An antibody Fv against thioredoxin-dependent peroxiredoxin, swap by swap

A phenylalanine, flanked by an isoleucine and a lysine, marks the site we are studying on thioredoxin-dependent peroxiredoxin. It lies in a strand just after a lysine-rich loop, and the site also takes in parts of two helices. Our binder is an antibody Fv. Every structure and binding effect here is a model prediction, and experiments might show something different.

The target sequence is: MIYFYPRDFTPGCTTEADEFSKDYNKFKKAGIEIVGISKDDVDSHRKFCDKMKIPYILLSDIDTEVSKKFGIWGKKKFMGREFMGIIRSTFLVNEKGKIFKVYPKVKPAGHSKEVLEAYANV

The starting antibody is: VH: QVQLQQSGAELSKPGASVKMSCKASGYNFTDYPMHWIKQRPGQGLEWIGYINPLQGDTEYNQNFKDKATLTADKSSSTAYMELSSLTSEDSAVYYCARLGLRDSYWGQGTTLTVSS VL: DIQLTQSPSSLAVSAGDNVTMSCKSSQSLFNELMEQDALAWYQQKPGQSPKLLIYWASTRASGVPDRFTGSGSGTDFTLTISRVQVEDLAIYYCHQHKRGPTFGGGTKLEIK

Predicted starting complex, target first:
């Protein structure tokens, strides 16, 4: 499983990481790797992992190349302002390395359970 | 509302091939696999396989891997099944279905008759 | 392949009766991710496409009357229909989605 999130230490990203971390043993038993991606640098990810006790890998997409290739770099609004950023999303990958499910606009709360259910119904 | 509309009845001769379609509407076609199920007259349901339209990934029942070919066209939201080397044993109703965890949606079925 | 065996193949009852039918799996259907059994029940009325009744062995799908009850675990599963109604005339199939989805042979329910 590969998921994209806007930025380390934000409330939505913290909730998402916390829920995935709580379910980590279920993912691990099923042989499902969790990879989180944001444009934060490696030092930020290290601090975020240490603070949240994240047991999986966070990758840095500083140039947003990966985010653009996945089609989740897009226009966002916050406090009436428009800007470009990573859209919170999740890509489910099967054992053949193929994407079988995409969540193009994720709500953090409850998403870990939603992902587990998707893998259970392949 | 989710709808799966299948192509019309087919009459074929032994040894021929047939391709039937299943057009999806009311949901994002690439979000879910499309399953195909065979039902012979007066008999049970037999799973043929699925295609995930997102990247074209397929899985087949071993009994159908040399019989059925599953494809999908994302631009028309349509799944296809081709049956080759037809015999009388291929005479059946064929369903396409979205088999979700908490819900399922089935097409109306396509009747195939193979006669000499 | 996971084989599902249903019994009986058919039964006939009067309206208001309670009925029970069985589905046995050649392998455990327990899904460790969800900690539930990957077993569903489908109803197919004459001339219609199948309809989902029960998923995860015992959870009713939306809009399914509470007289339909799924039970069992592992390899042995049961569908019970209490106070059978005339509209319950159908063939009932079990379906597994743990590995390579398969269907049972069906149980035909007739109303006398």
């Amino acid at each position: 499983m590969i998921y994209f999130y806007p930025r380390d230490f934000t409330p939505g990203c913290t909730t998402e990481a916390d829920e995935f971390s709580k379910d980590y043993n279920k993912f691990k038993k099923a042989g499902i790797e969790i990879v989180g991606i944001s444009k934060d640098d490696v030092d930020s990810h290290r601090k975020f992992c240490d603070k949240m006790k994240i047991p999986y890998i966070l990758l840095s997409d500083i140039d947003t190349e990966v985010s653009k290739k996945f089609g989740i770099w897009g226009k966002k609004k916050f406090m009436g302002r428009e800007f470009m950023g990573i859209i919170r999303s999740t890509f489910l990958v099967n054992e053949k390395g193929k994407i079988f499910k995409v969540y193009p606009k994720v709500k953090p709360a409850g998403h870990s359970k939603e992902v587990l259910e998707a893998y259970a119904n392949v | 509302q989710v709808q799966l509309q299948q192509s019309g009845a087919e009459l074929s001769k032994p040894g021929a091939s047939v391709k039937m379609s299943c057009k999806a509407s009311g949901y994002n076609f690439t979000d879910y696999p499309m399953h195909w199920i065979k039902q012979r007259p007066g008999q049970g349901l037999e799973w043929i396989g699925y295609i995930n339209p997102l990247q074209g990934d397929t899985e087949y029942n071993q009994n159908f891997k040399d019989k059925a070919t599953l494809t999908a066209d994302k631009s028309s939201s349509t799944a296809y099944m081709e049956l080759s080397s037809l015999t009388s044993e291929d005479s059946a109703v064929y369903y396409c279905a979205r088999l979700g965890l908490r819900d399922s949606y089935w097409g109306q079925g396509t009747t195939l008759t193979v006669s000499s | 392949d996971i084989q599902l065996t249903q019994s009986p193949s058919s039964l006939a009852v009067s309206a208001g009766d309670n009925v029970t039918m069985s589905c046995k799996s050649s392998q455990s259907l327990f899904n460790e991710l969800m900690e539930q059994d990957a077993l569903a029940w489908y109803q197919q009325k004459p001339g219609q496409s199948p309809k989902l009744l029960i998923y995860w062995a015992s959870t009713r799908a939306s809009g399914v009357p509470d007289r339909f009850t799924g039970s069992g675990s592992g390899t042995d599963f049961t569908l019970t229909i209490s106070r059978v109604q005339v509209e319950d005339l159908a063939i009932y199939y079990c379906h597994q989605h743990k590995r390579g989805p398969t269907f049972g042979g069906g149980t035909k329910l007739e109303i006398k």

Numbering runs sequentially along each chain and follows no antibody scheme. At the outset, heavy-chain CDR-H2 lies along the target's loop and strand, from Asn94 to Val102. CDR-H3 and the light chain meet the helix carrying the target's Glu117, Ala120 and Asn121, and the light chain also reaches its Lys26 and Ala30. Each design makes one swap in the template, meaning the best design so far, and is compared with it.

What does heavy-chain L54E, in CDR-H2, do to binding? Predicted affinity decreases sharply. Leu54 rests against the target's Ile99, Phe100, Lys101 and Val102, and with glutamate the antibody has no reliable placement. Although a lysine is nearby, the patch is mostly nonpolar, and a carboxylate probably pays too much for shedding its water there.

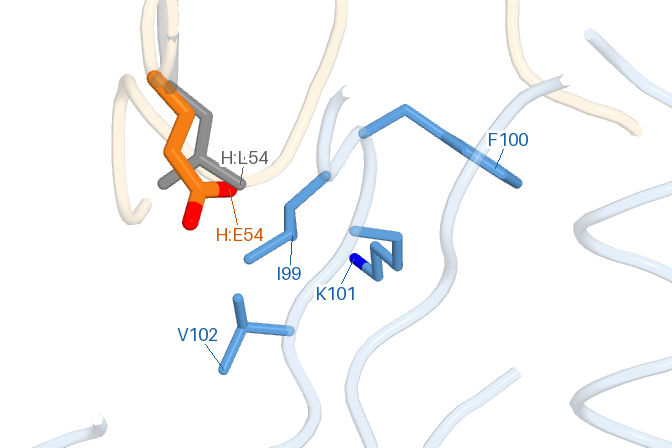
Heavy-chain L54E laid onto the earlier design's pose, with the old side chain gray, the new one orange, and the target's Ile99, Phe100, Lys101 and Val102 blue. In every panel, a dashed line is a polar contact in that particular model; a bond that most other predictions lack is treated as absent in the text.

How does heavy-chain Q55A, one position along, fare? It is predicted to be strongly deleterious. Gln55 lies against the target's Lys98 and Ile99 and hydrogen-bonds to the Ile99 backbone. The alanine design yields no trustworthy complex, plausibly because a methyl group supplies neither the reach nor the hydrogen bond.

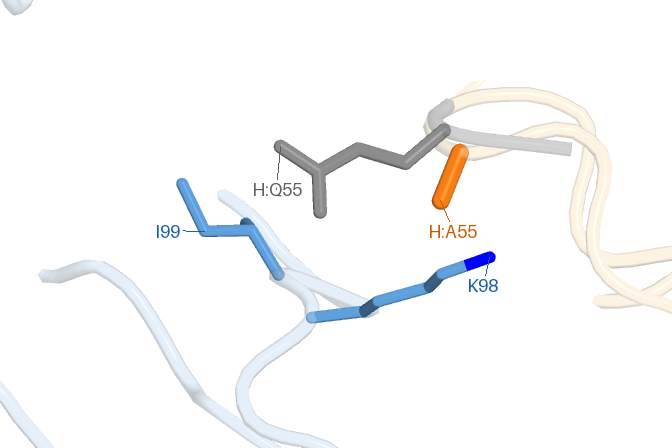
Heavy-chain Q55A with the target's Lys98 and Ile99.

What about heavy-chain Y32P, in CDR-H1? This design comes out behind in the prediction. Tyr32 only grazes the target's Lys101, so lost contact hardly explains why the binding position becomes uncertain. Proline restricts the backbone and may disturb neighboring heavy-chain Asp31, whose own backbone hydrogen-bonds to that lysine.

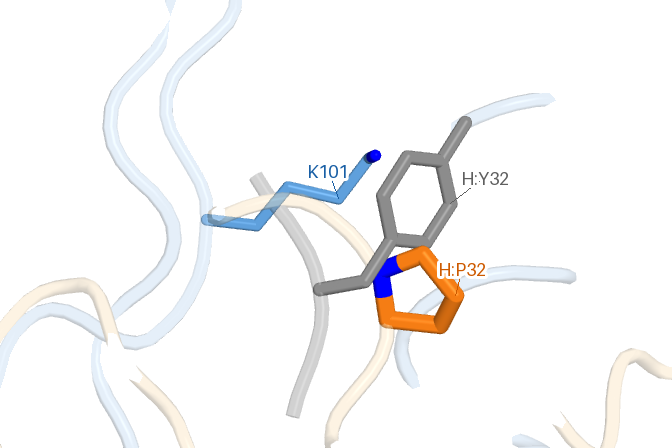
Heavy-chain Y32P with the target's Lys101.

Now take heavy-chain G100F, in CDR-H3: which way does it go? The swap is expected to reduce affinity greatly. Gly100 just brushes the target's Asn121, and the phenylalanine design cannot be placed with any assurance. A large, rigid ring may need more room than this spot offers.

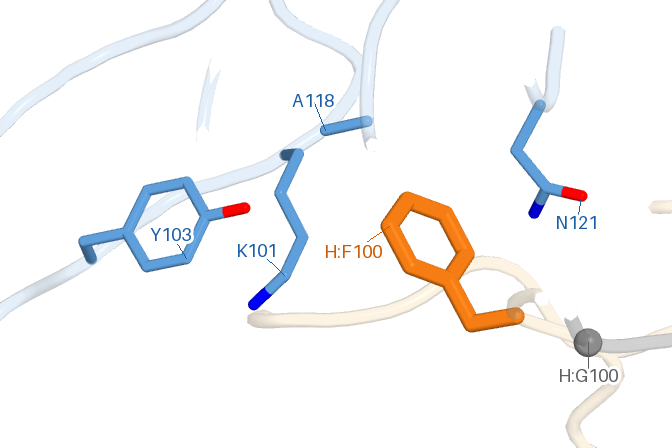
Heavy-chain G100F with the target's Lys101, Tyr103, Ala118 and Asn121.

What follows from heavy-chain T58S, back in CDR-H2? There is a large drop in predicted affinity. Thr58 hydrogen-bonds to the target's Lys96 through its backbone, which serine could also do, yet the modelled complex becomes unreliable. The contacts do not explain this, though threonine's branched side chain might help hold the local shape.

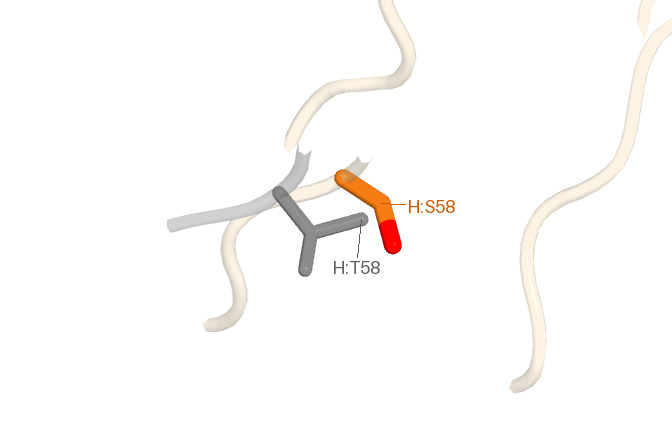
Heavy-chain T58S, with no target residue close enough to be drawn.

Where does light-chain H97G, in CDR-L3, leave us? It leaves us behind the template in the prediction. His97 hydrogen-bonds to the target's Asn121, whereas the glycine design finds no well-defined position. Removing the side chain takes away that polar partner and may also loosen the loop.

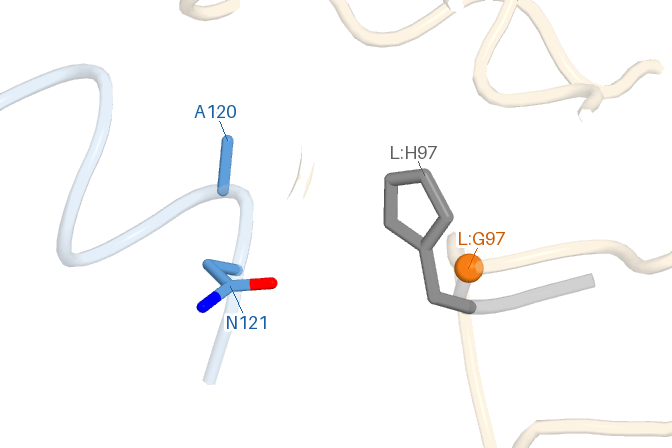
Light-chain H97G with the target's Ala120 and Asn121.

What would you expect of heavy-chain N52Y, in CDR-H2? The prediction makes it highly deleterious. Asn52 nestles against the target's Phe100 and hydrogen-bonds to its backbone. Pairing one aromatic ring with another may sound attractive, but no convincing complex emerges. Tyrosine probably cannot reproduce the close fit of a short amide against the strand.

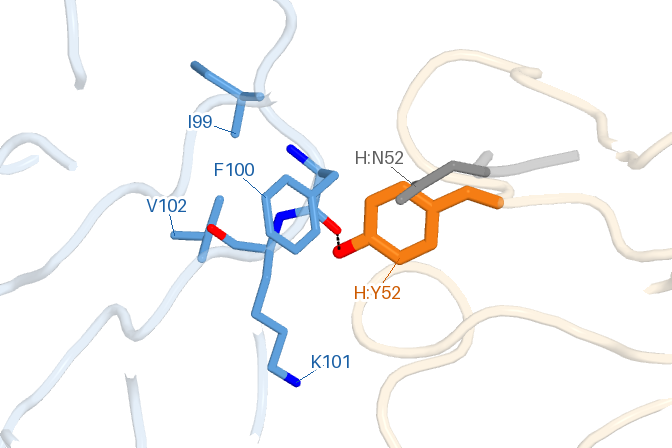
Heavy-chain N52Y with the target's Ile99, Phe100, Lys101 and Val102.

And heavy-chain R102G, in CDR-H3? Predicted affinity falls steeply. Arg102 forms a salt bridge with the target's Glu117, and with glycine the antibody's placement is in doubt. Losing a long, positive side chain opposite an acidic helix residue is the likely cause, perhaps compounded by a floppier loop. The starting antibody is still the template.

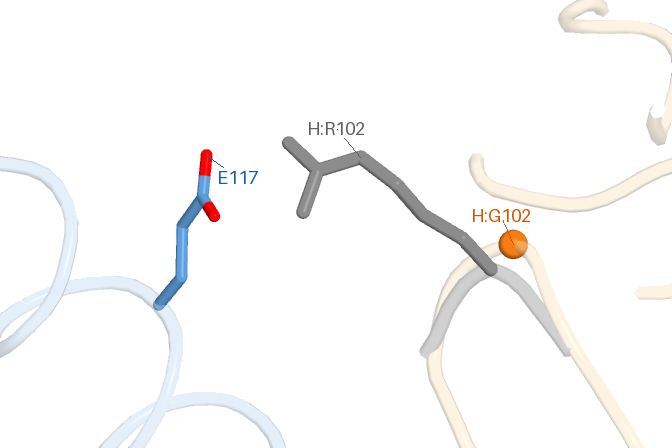
Heavy-chain R102G with the target's Glu117.

What happens with light-chain E35D, in CDR-L1? This swap is predicted to be beneficial. Glu35 has no lasting contact with the target, but Asp35 forms a salt bridge with its Lys26. The charge is unchanged, so the shorter, less flexible side chain presumably holds the carboxylate in a better place.

Elsewhere, the backbone of light-chain Leu33 gains a hydrogen bond to Lys26, and light-chain His97 gains one to the backbone of the target's Ala120. Heavy-chain Gln55 slips off the target's Lys98. This design becomes the template.

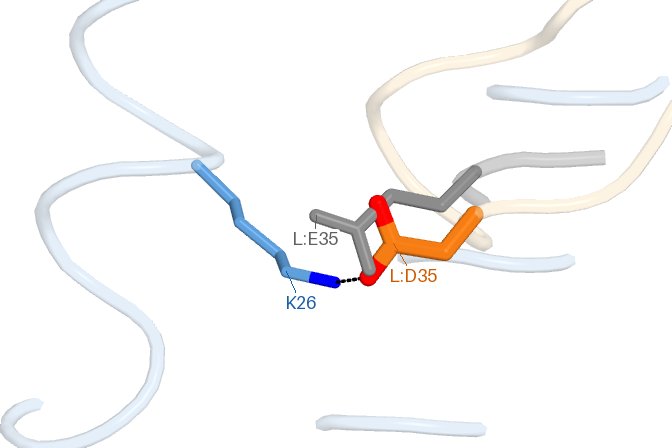
Light-chain E35D with the target's Lys26.

How does light-chain N31W, in the same loop, compare? It comes out far behind in the prediction. Asn31 sits against the target's Ala120, and the tryptophan design has no dependable binding position. A small alanine lets the antibody approach the helix closely, which may leave no space for an indole ring.

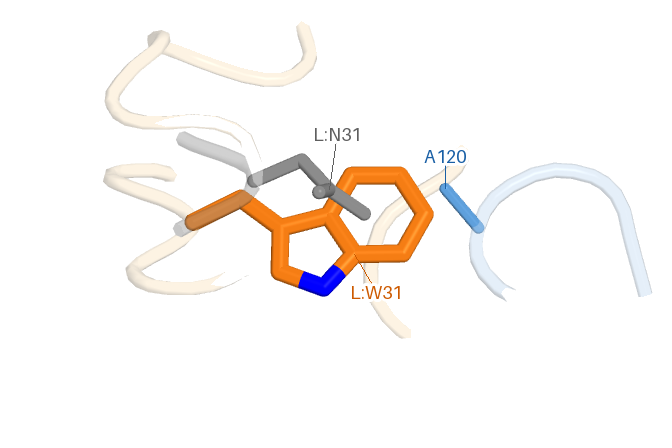
Light-chain N31W with the target's Ala120.

What is the effect of light-chain L33W? Affinity is expected to be much reduced. Leu33 fits among the target's Lys26, Ala30, Leu116, Tyr119 and Ala120, where two helices come together, and its backbone hydrogen-bonds to Lys26. Tryptophan is also hydrophobic, yet the complex cannot be modelled with confidence, suggesting that shape matters here as well as nonpolar character.

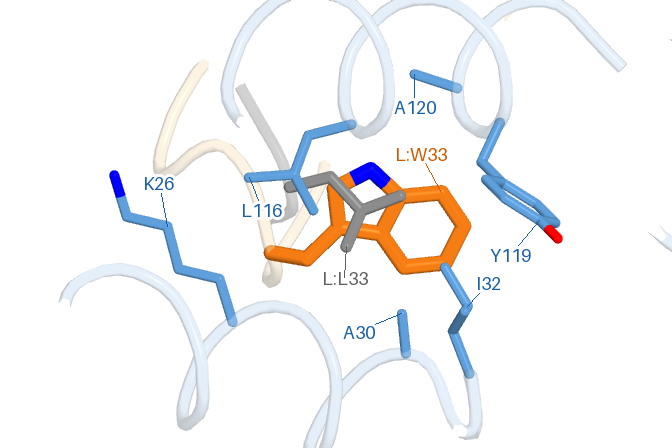
Light-chain L33W with the target's Lys26, Ala30, Ile32, Leu116, Tyr119 and Ala120.

What do we get from light-chain D35S? Predicted affinity decreases. Serine makes no persistent target contact, so the salt bridge to the target's Lys26 disappears, as does the hydrogen bond from the light-chain Leu33 backbone to that lysine. Glutamate has the charge and serine is short, but aspartate appears to suit this position by combining the two. The template keeps Asp35.

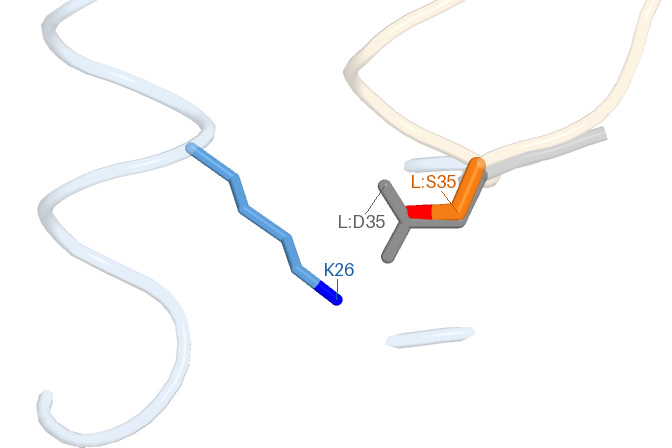
Light-chain D35S with the target's Lys26.

How does heavy-chain G100T, in CDR-H3, turn out? It is expected to enhance affinity. Where glycine scarcely meets the target's Asn121, threonine settles against it. Recalling phenylalanine, we can infer a modest space that accepts a small side chain but not a ring.

The wider interface shifts too. Heavy-chain Leu101 leaves the target's Glu117 and gains contact with its Ala120, while heavy-chain Gln55 and Asp57 pick up packing against its Lys98 and Lys96, respectively. Light-chain Asn31 parts from Ala120, and light-chain Leu33 loses its backbone hydrogen bond to the target's Lys26. Thr100 joins Asp35 in the new template.

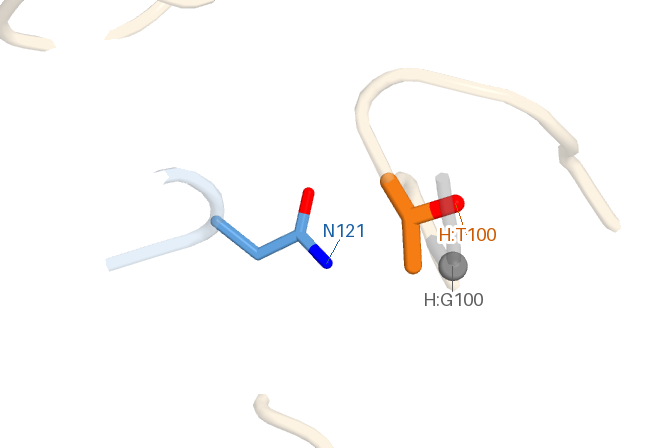
Heavy-chain G100T with the target's Asn121.

What do you make of light-chain L33F, in CDR-L1? It is strongly deleterious in the prediction. In this template, Leu33 touches the target's Lys26, Tyr119 and Ala120. Phenylalanine keeps Tyr119 and Ala120 and reaches the target's Ala30, Ile32 and Leu116, but leaves Lys26. Meanwhile, heavy-chain Leu101 stops packing against the target's Asn121.

Touching more of the target therefore need not help, and the contacts alone do not account for so large a loss. Together with tryptophan, this result suggests that an aromatic ring seats the antibody less well between the helices than leucine does.

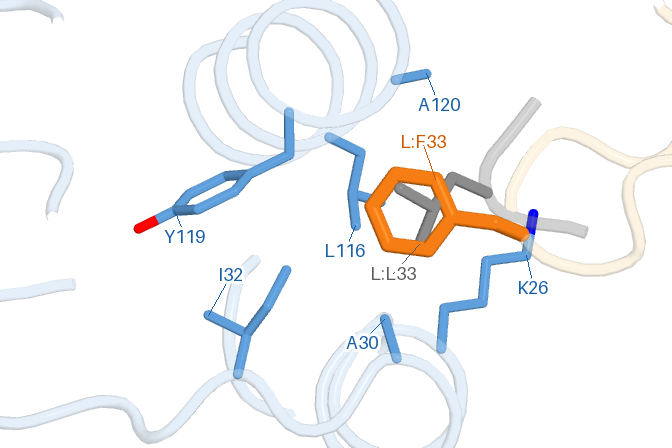
Light-chain L33F with the target's Lys26, Ala30, Ile32, Leu116, Tyr119 and Ala120.

Where does heavy-chain N52D, in CDR-H2, land? It lands far behind the template in the prediction. Asn52 contacts the target's Phe100 and hydrogen-bonds to its backbone, and aspartate leaves the binding arrangement unresolved. It is nearly the same size as asparagine, but brings a charge and has no side-chain hydrogen to donate. With tyrosine also disfavored, the position seems to need both compactness and a neutral amide.

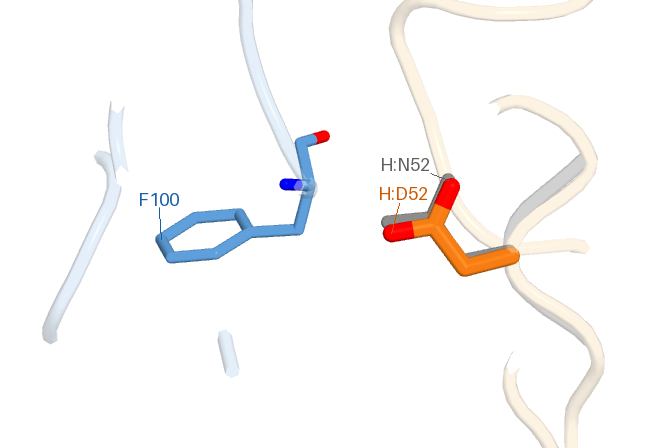
Heavy-chain N52D with the target's Phe100.

What comes of heavy-chain L101Q, in CDR-H3? Predicted affinity increases. Leu101 lies against the target's Ala120 and Asn121, and its backbone hydrogen-bonds to Asn121. Glutamine retains that bond and the packing on Ala120, gives up the packing on Asn121, and adds a hydrogen bond to the Ala120 backbone. Near a helix end, backbone carbonyls often lack partners, which may be why an amide suits this spot.

Heavy-chain Asp31 also gains packing against the target's Lys101, while light-chain Leu33 loses touch with its Lys26. The swap is carried forward.

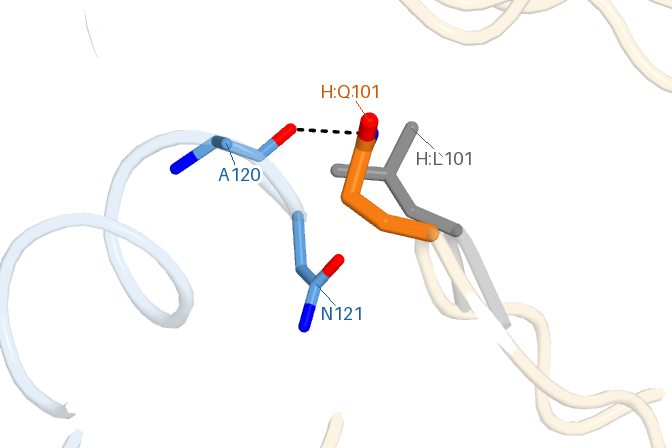
Heavy-chain L101Q with the target's Ala120 and Asn121.

The best design overall combines light-chain E35D with heavy-chain G100T and L101Q. It comes out far ahead of the starting antibody in the prediction, although its modelled interface is only moderately certain.

Its sequence is: VH: QVQLQQSGAELSKPGASVKMSCKASGYNFTDYPMHWIKQRPGQGLEWIGYINPLQGDTEYNQNFKDKATLTADKSSSTAYMELSSLTSEDSAVYYCARLTQRDSYWGQGTTLTVSS VL: DIQLTQSPSSLAVSAGDNVTMSCKSSQSLFNELMDQDALAWYQQKPGQSPKLLIYWASTRASGVPDRFTGSGSGTDFTLTISRVQVEDLAIYYCHQHKRGPTFGGGTKLEIK

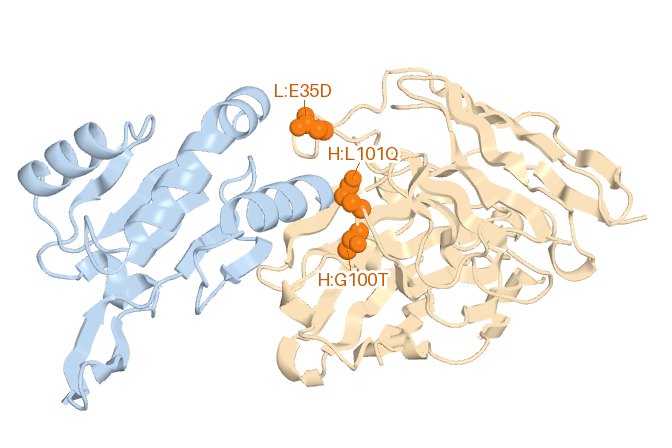
The whole final complex, with the target pale blue, the antibody pale orange, and the side chains that differ from the start as orange spheres.

So what does this target want from a binder? Along its strand around Phe100, the predictions favor nonpolar heavy-chain Leu54 flanked by neutral amides, with compact Asn52 against Phe100 and longer Gln55 reaching the Ile99 backbone. The hydrogen bond from Asn52 is absent in the final model, so that bond may not be its whole role. Heavy-chain Asp57 and Glu59 pair with the target's Lys96 but are untested by swaps, and Glu59 also sits near the like-charged Glu95 of the target.

On the helices, the predictions favor matched charges, with heavy-chain Arg102 opposite the target's Glu117 and short, acidic light-chain Asp35 opposite its Lys26. Around the target's Ala120 and Asn121, they prefer small heavy-chain Thr100 and hydrogen-bonding partners in heavy-chain Gln101 and light-chain His97. Between the helices, they prefer aliphatic light-chain Leu33.

The predictions argue against negative charge at heavy-chain 52 and 54, and against the aromatic rings tried at heavy-chain 52 and 100 and light-chain 31 and 33. They also discourage stripping away side chains that make hydrogen bonds or salt bridges, and favor leaving heavy-chain Tyr32 and Thr58 in place, even though those side chains hardly meet the target.